A phenylalanine on a strand of the target, a DUF4143 domain-containing protein, lies within an aromatic-rich site where a 91-residue minibinder is modelled to rest its second helix. All structures and binding outcomes here come from computation rather than experiment.

Target: MLSADELYMRFYDRLEGDSPFLYHEVASVGFLASSAAMAGYLPMNEYDVFKKGKLDKRYKERGRADLWFDAGDRCYSFEFKRTRRPVTMGYLEDRLNSALEDINCIYSEEYHYAAACLVTVATEPKRIAVCQDFGRSRLVDFAYQIGPVEEPAFLFFRLKV

Starting binder: MSEADKKIDEIFDKYPNWAMARVSVEDIEDEEEREELIEMLEDTLLFLWGLLEGSPDYDREDYELEPFVFLVDEDGEEVYEIVVAARKKES

Co-folded model of the target and the binder:
């Protein structure tokens, strides 16, 4: 089975240095869905869920979660943001919090577990260092690095608690 | 340096093949709620690790899991730092 790093490197090589994380947010979510399917999970993009009402949070509204997984005895709901500019830890925190705000609108009955995810690519040493520092900080619950050493991609997860 | 920071550093230094997830929360006062949060972290860590490493379905018995719960002082406010470290057992 291919790991997320192996799958990412195939895109990077075939696309001559481009990748789903450099393309746009929907492509980034699609990459993670493909990686999940290859790992034996059942992913679904744009999964229908009930959310808290935009005007009155006591009401349920129909909406979509960016990505949902069936992992056998449990399911996960994920919301994503992507940035092309991992310039500061403060900026990365703001972007991850935006994804967390999205997941916080989904009713807990829609999932067993939920997380916000921020994805980015760092194309120079200063940005790589910022991403590494961010991933080791208490602002991120789980971090993962894939891709080439000179232009790594990062995934930052924050659990809904 | 807090006790939690020292322990986290020791785990990262001693066992580079461990995966970790952690969360800081302000208002976990009940032991049962803390245990439920630890279970969530363990389940999520194994799920994310399996997804990203390309492993098939995880089995909790195939992993060593070490949860830690610390009460730490962040900017004059006490919070819980919950860390779960995991590694796959050697066959």
């Amino acid at each position: 089975m291919l790991s997320a790093d192996e799958l990412y490197m195939r895109f990077y090589d075939r696309l001559e240095g481009d990748s789903p994380f450099l393309y746009h947010e929907v492509a980034s979510v699609g990459f993670l869905a493909s990686s999940a399917a290859m790992a034996g999970y059942l992913p679904m993009n744009e999964y229908d869920v009930f959310k808290k009402g935009k005007l009155d949070k006591r009401y349920k509204e129909r909406g979509r979660a960016d990505l949902w997984f069936d992992a056998g005895d449990r399911c996960y709901s994920f919301e994503f943001k992507r940035t092309r500019r991992p310039v500061t830890m403060g900026y990365l925190e703001d972007r991850l919090n935006s994804a967390l705000e999205d997941i916080n609108c989904i009713y807990s009955e829609e999932y067993h577990y939920a997380a916000a995810c921020l994805v980015t690519v760092a194309t120079e040493p200063k940005r790589i260092a910022v991403c590494q520092d961010f991933g080791r900080s208490r602002l991120v619950d789980f971090a993962y690095q894939i891709g080439p050493v000179e232009e790594p991609a990062f995934l930052f997860f924050r659990l809904k608690v | 340096m807090s006790e939690a920071d020292k322990k986290i550093d020791e785990i990262f230094d001693k066992y580079p093949n461990w995966a970790m997830a952690r969360v800081s929360v302000e208002d976990i006062e009940d032991e049962e709620e803390r245990e439920e949060l630890i279970e969530m972290l363990e389940d999520t860590l194994l799920f994310l690790w399996g997804l990203l490493e390309g492993s098939p379905d995880y089995d909790r018995e195939d992993y060593e899991l070490e949860p830690f719960v610390f009460l730490v002082d962040e900017d004059g406010e006490e919070v819980y730092e919950i860390v779960v470290a995991a590694r796959k057992k050697e066959s």

That phenylalanine, target F142, meets binder L45, L48 and L52. Substitutions always refer to the binder, and each variant is compared with the reference, the best design so far.

## Variant 1: F12D/V25A

F12 in helix 1 grazes target R136, and V25 in strand 1 grazes target V161. The variant is predicted to bind far more loosely than the reference. It has no reliable placement; with such marginal contacts, damage to the binder's own packing is a possible cause.

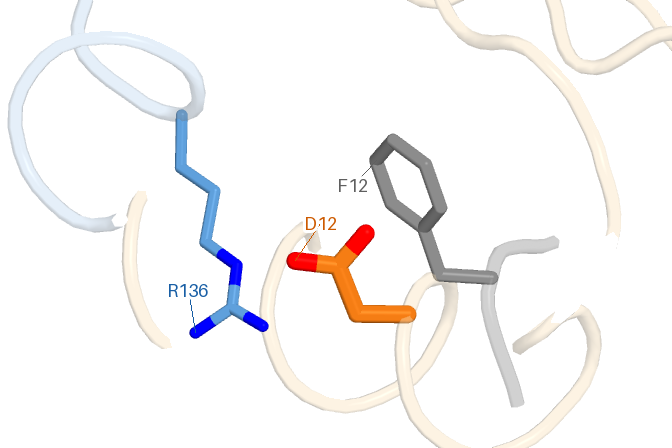
F12D near target R136, with the old side chain gray, the new one orange and the target blue. The close-ups each come from a single predicted structure, whose polar contacts are dashed; only those that persist from model to model count as bonds in the text.

## Variant 2: L52N/Y58F/E81K

L52 in helix 2 lies against target A4, F142 and Y144, loop residue Y58 brushes target Y41, and E81 in strand 3 pairs with target R138. Together, the substitutions are a large predicted loss for binding. The geometry is uncertain, but a polar group in a hydrophobic patch and a lysine facing arginine could each contribute.

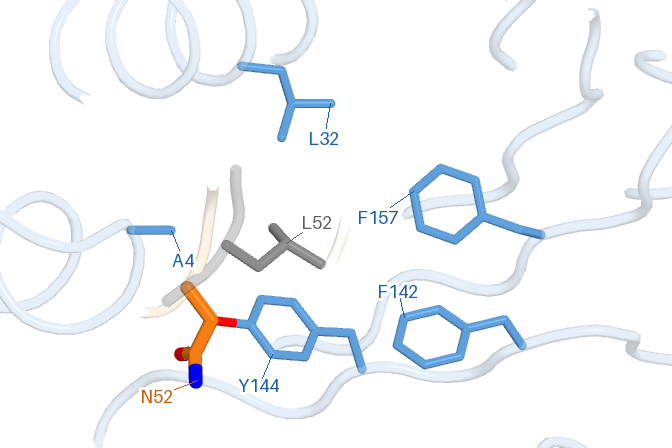
L52N among target A4, L32, F142, Y144 and F157.

## Variant 3: R22Y/E53M

R22 in strand 1 hydrogen-bonds to the backbone of target R136 and D141, and E53 in helix 2 to target Y144. The substitutions sharply reduce predicted affinity. No dependable complex emerges, perhaps because neither replacement reproduces the original side-chain hydrogen bonds.

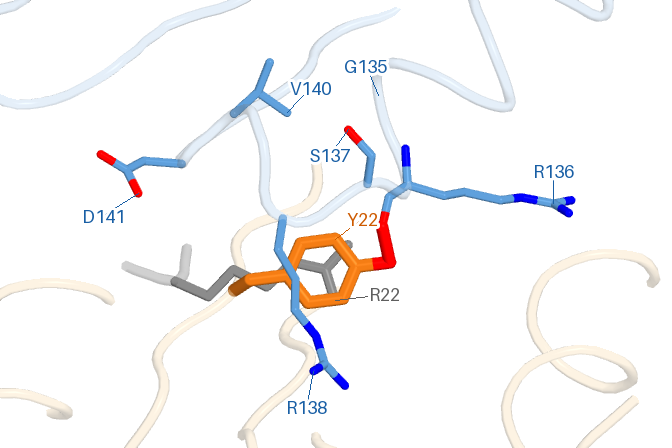
R22Y beside target R136, S137, R138 and D141.

## Variant 4: D5E/E53W

Binder D5 in helix 1 forms a salt bridge with target R138, while E53 bonds to target Y144. Binding is expected to be looser than in the reference. The new contacts are uncertain, although tryptophan cannot accept a hydrogen bond as glutamate does.

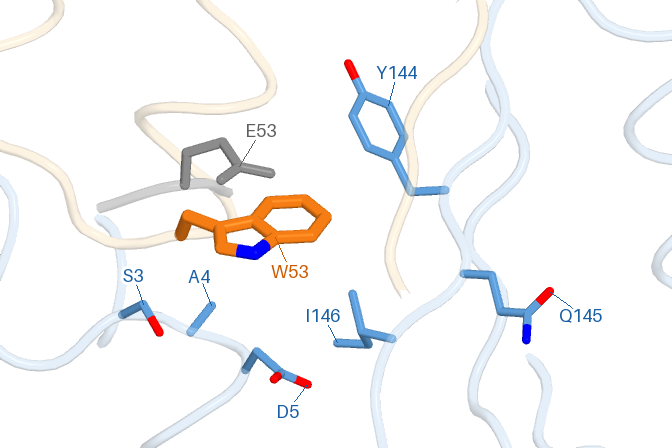
E53W near target A4, D5 and Y144.

## Variant 5: R22K/L51K/P56I

R22 holds the target backbone, L51 in helix 2 contacts target A36, Y41 and F69, and loop residue P56 meets target M1. The combination is a heavy loss for modelled binding. No arrangement is trustworthy, but placing lysine in the hydrophobic surroundings of L51 is plausibly costly.

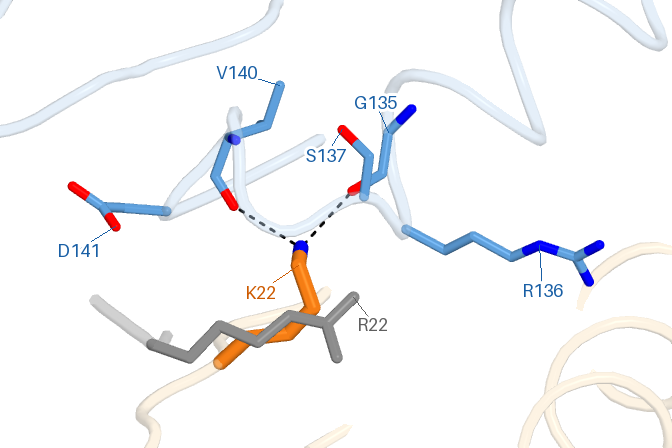
R22K beside target R136, S137 and D141.

## Variant 6: D5E/V23L

Binder D5 pairs with target R138, and V23 in strand 1 rests on target V161. The substitutions greatly enhance predicted affinity, and both are carried forward. E5 gives up the salt bridge and only brushes target S137, L23 keeps the V161 contact, and binder R22 gains a hydrogen bond to the S137 backbone. The longer leucine may seat the strand better, although neither substitution is tested alone.

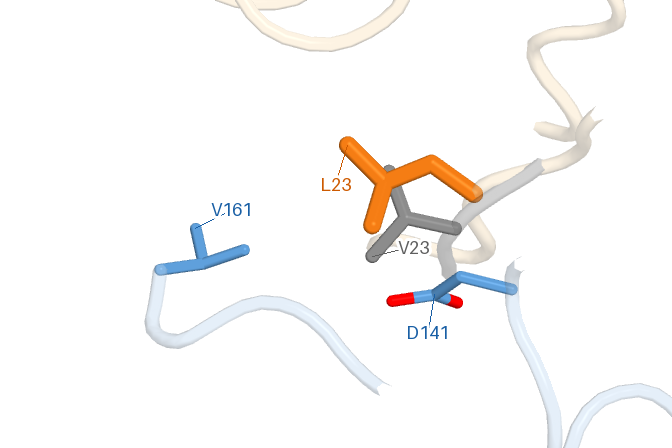
V23L with target D141 and V161.

## Variant 7: E5Q/L23A/Y58T

E5 grazes target S137, L23 contacts target V161, and Y58 now leans on target Y41. The variant is predicted to bind more loosely than the reference. Q5 skims target R136, while A23 and T58 lack steady contacts, suggesting insufficient reach. The binder shifts, bringing its P16 and W18 to target Q145 but separating its M40 from target Y113.

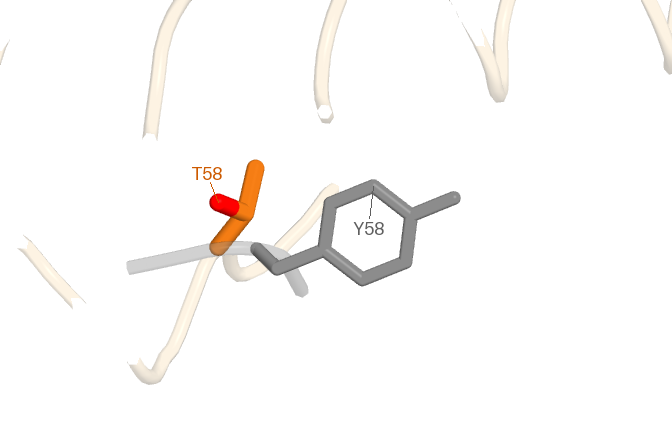
Y58T, with the old binder superposed on the new placement.

## Variant 8: F12Y/L46I/Y58F

Neither F12 nor L46 in helix 2 steadily touches the target, whereas Y58 lies against target Y41. The set is a predicted gain for binding and joins the reference. Y12 grazes target R136 and I46 stays uninvolved. F58 contacts target Y41 and A71 and makes a backbone hydrogen bond to target R74, while binder L51 gains one to Y41. Losing the hydroxyl may let the ring settle closer, but its contribution is not isolated.

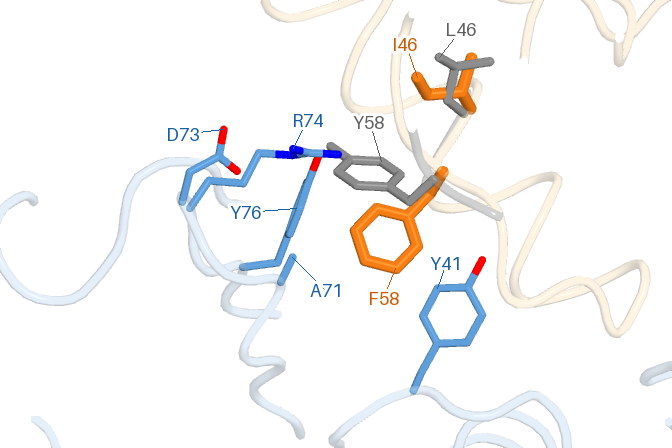
Y58F and L46I, with target Y41, A71, R74 and Y76.

## Variant 9: F47W/F58V

F47 in helix 2 nestles among target Y41, F69, A71, Y76 and F78, and F58 shares Y41 and A71. The substitutions strongly reduce computed affinity. W47 retains those partners, but V58 scarcely reaches Y41, and binder D43 loses its backbone hydrogen bond to target Y76. The missing ring at 58, crowding at 47, or both may be responsible.

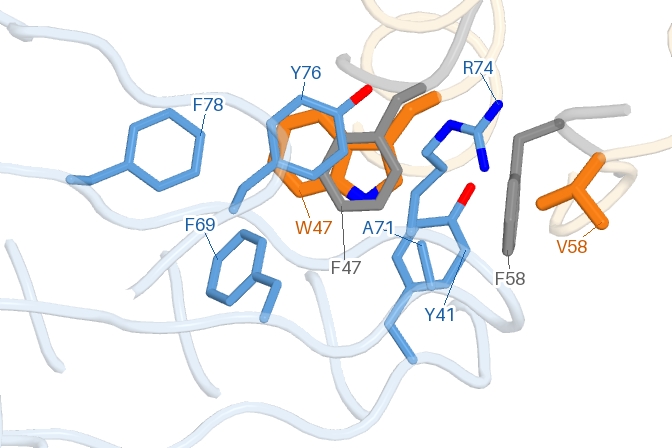
F47W/F58V among target Y41, F69, A71, Y76 and F78.

## Variant 10: E5A/R22P/L37F

E5 skims target R138, R22 bonds to target R136 and D141, and L37 in helix 2 brushes target V161. Predicted binding is far looser than in the reference. The binder finds no convincing position; proline lacks both arginine's side-chain donors and a backbone NH, so it probably disrupts strand pairing.

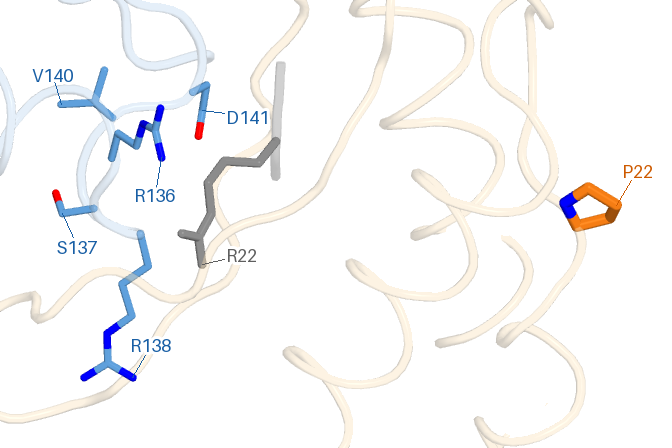
R22P, superposed on the earlier placement, near target R136, R138 and D141.

## Variant 11: M20R/R22H/L52F

M20 in strand 1 grazes target F142, R22 grips the backbone of target R136 and D141, and L52 meets target A4, F142 and Y144. The trio is a large loss for modelled binding. R20 has no steady partner, and H22 keeps the D141 bond but loses R136. F52 trades F142 for target L155 and F157, while binder L48 and W49 lose aromatic contacts, suggesting that the ring displaces its neighbours.

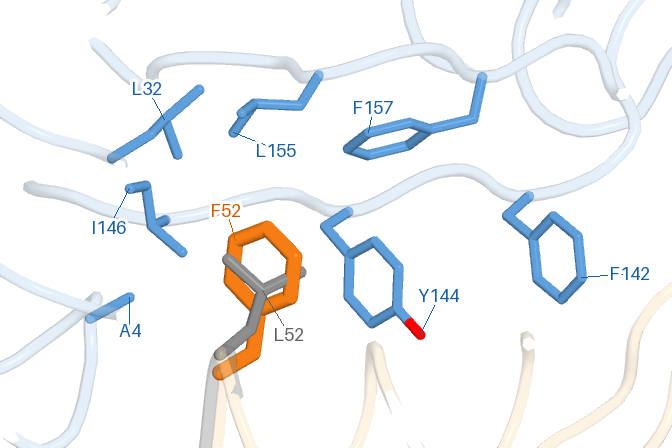
L52F among target A4, F142, Y144, L155 and F157.

## Variant 12: F58I/E74D

F58 contacts target Y41, A71 and R74, and E74 in strand 2 pairs with target R138. The substitutions greatly reduce predicted affinity. D74 preserves the salt bridge, whereas I58 disengages and binder L51 loses its hydrogen bond to Y41. Removal of the ring is therefore the likelier cause.

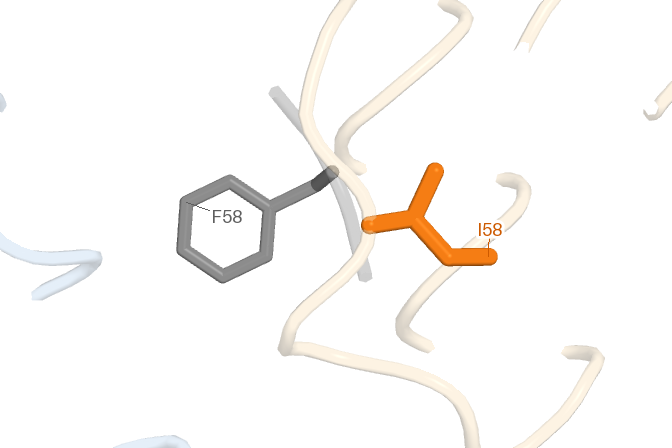
F58I, with the old binder overlaid on the new placement.

## Variant 13: E5D/L23M/M40P

E5 brushes target R138, L23 meets target V161, and M40 in helix 2 rests on target Y113. The variant is expected to bind more loosely than the reference. These contacts persist, with M23 adding target L159 and P40 adding V161, so they do not explain the result. Proline may strain the helix.

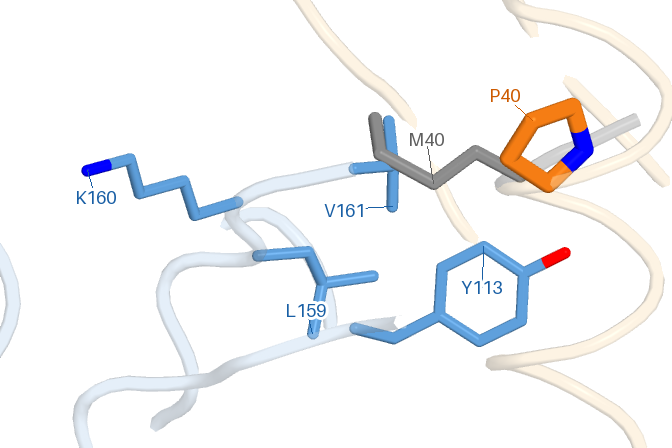
M40P with target Y113, L159, K160 and V161.

## Variant 14: M40L/L52G/E53R

M40 touches target Y113, L52 covers target A4, F142 and Y144, and E53 bonds to Y144. This set is a major predicted loss for binding. No reliable complex forms; glycine presumably leaves a hydrophobic gap, and arginine cannot replace glutamate as an acceptor.

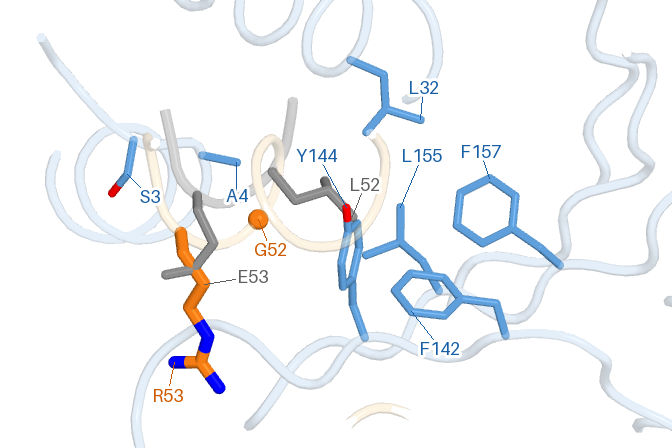
L52G/E53R near target A4, F142 and Y144.

## Variant 15: R22K/M40V/D43V

R22 bonds to target R136 and D141, M40 contacts target Y113, and D43 in helix 2 hydrogen-bonds to target Y76 and Y113. The substitutions sharply reduce modelled affinity. The binder shifts: K22 finds the backbone of target G135, S137 and V140, V40 retains Y113, and V43 only rests against target R74. Losing the aspartate's bonds may outweigh the lysine's new ones.

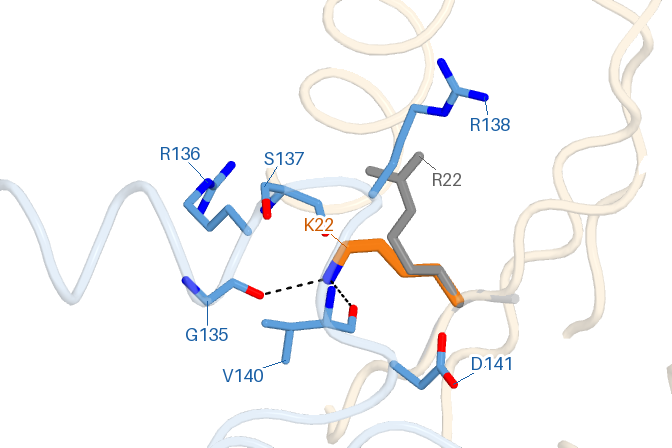
R22K with target G135, S137, V140 and D141.

## Variant 16: E5G/L48Q/W49Y

E5 grazes target R138; in helix 2, L48 contacts target F78, F142 and F157, and W49 contacts target F142 and Y144. Predicted binding is much looser than in the reference. The placement is unresolved, but burying a polar amide among phenylalanines is a likely penalty.

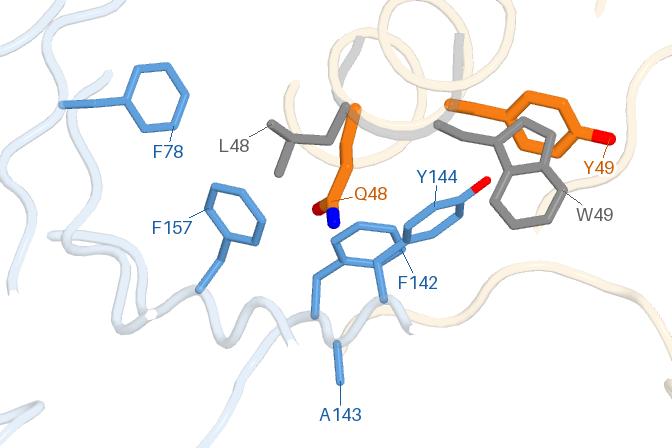
L48Q/W49Y, overlaid on the earlier placement, with target F78, F142, Y144 and F157.

## Final design

Variant 8 is the best overall. It carries D5E/F12Y/V23L/L46I/Y58F and is predicted to bind far better than the start, with a confidently modelled interface.

Final binder: MSEAEKKIDEIYDKYPNWAMARLSVEDIEDEEEREELIEMLEDTLIFLWGLLEGSPDFDREDYELEPFVFLVDEDGEEVYEIVVAARKKES

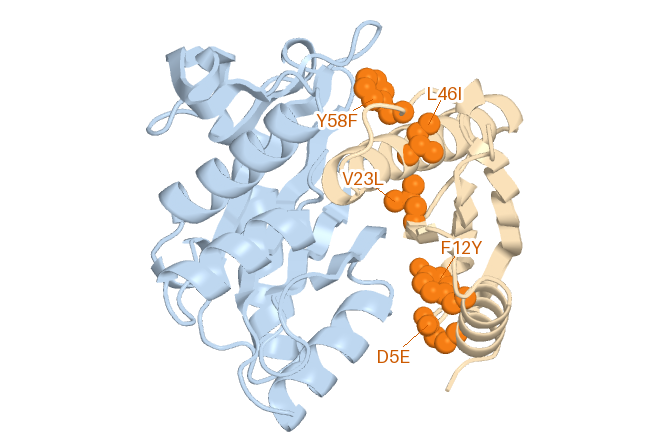
The final complex, with the target pale blue, the binder pale orange and the substituted side chains as orange spheres.

The predictions favor a hydrophobic helix face: binder F47 among target Y41, F69, Y76 and F78, L51 beside target Y41, and L45, L48, W49 and L52 around target F142. At the edges, they favor phenylalanine at binder position 58 and leucine at 23. Polar anchors complete the interface, with binder R22 on the target backbone, D43 on target Y113, E53 on target Y144 and an acid at 74 facing target R138.

Because the substitutions come in groups, individual preferences remain inferences. On that basis, the predictions disfavor polar residues at binder positions 48, 51 and 52, extra bulk at 47 or 52, glycine at 52, nonaromatic residues at 58, removal of the polar anchors, and proline in the contacting strand or helix.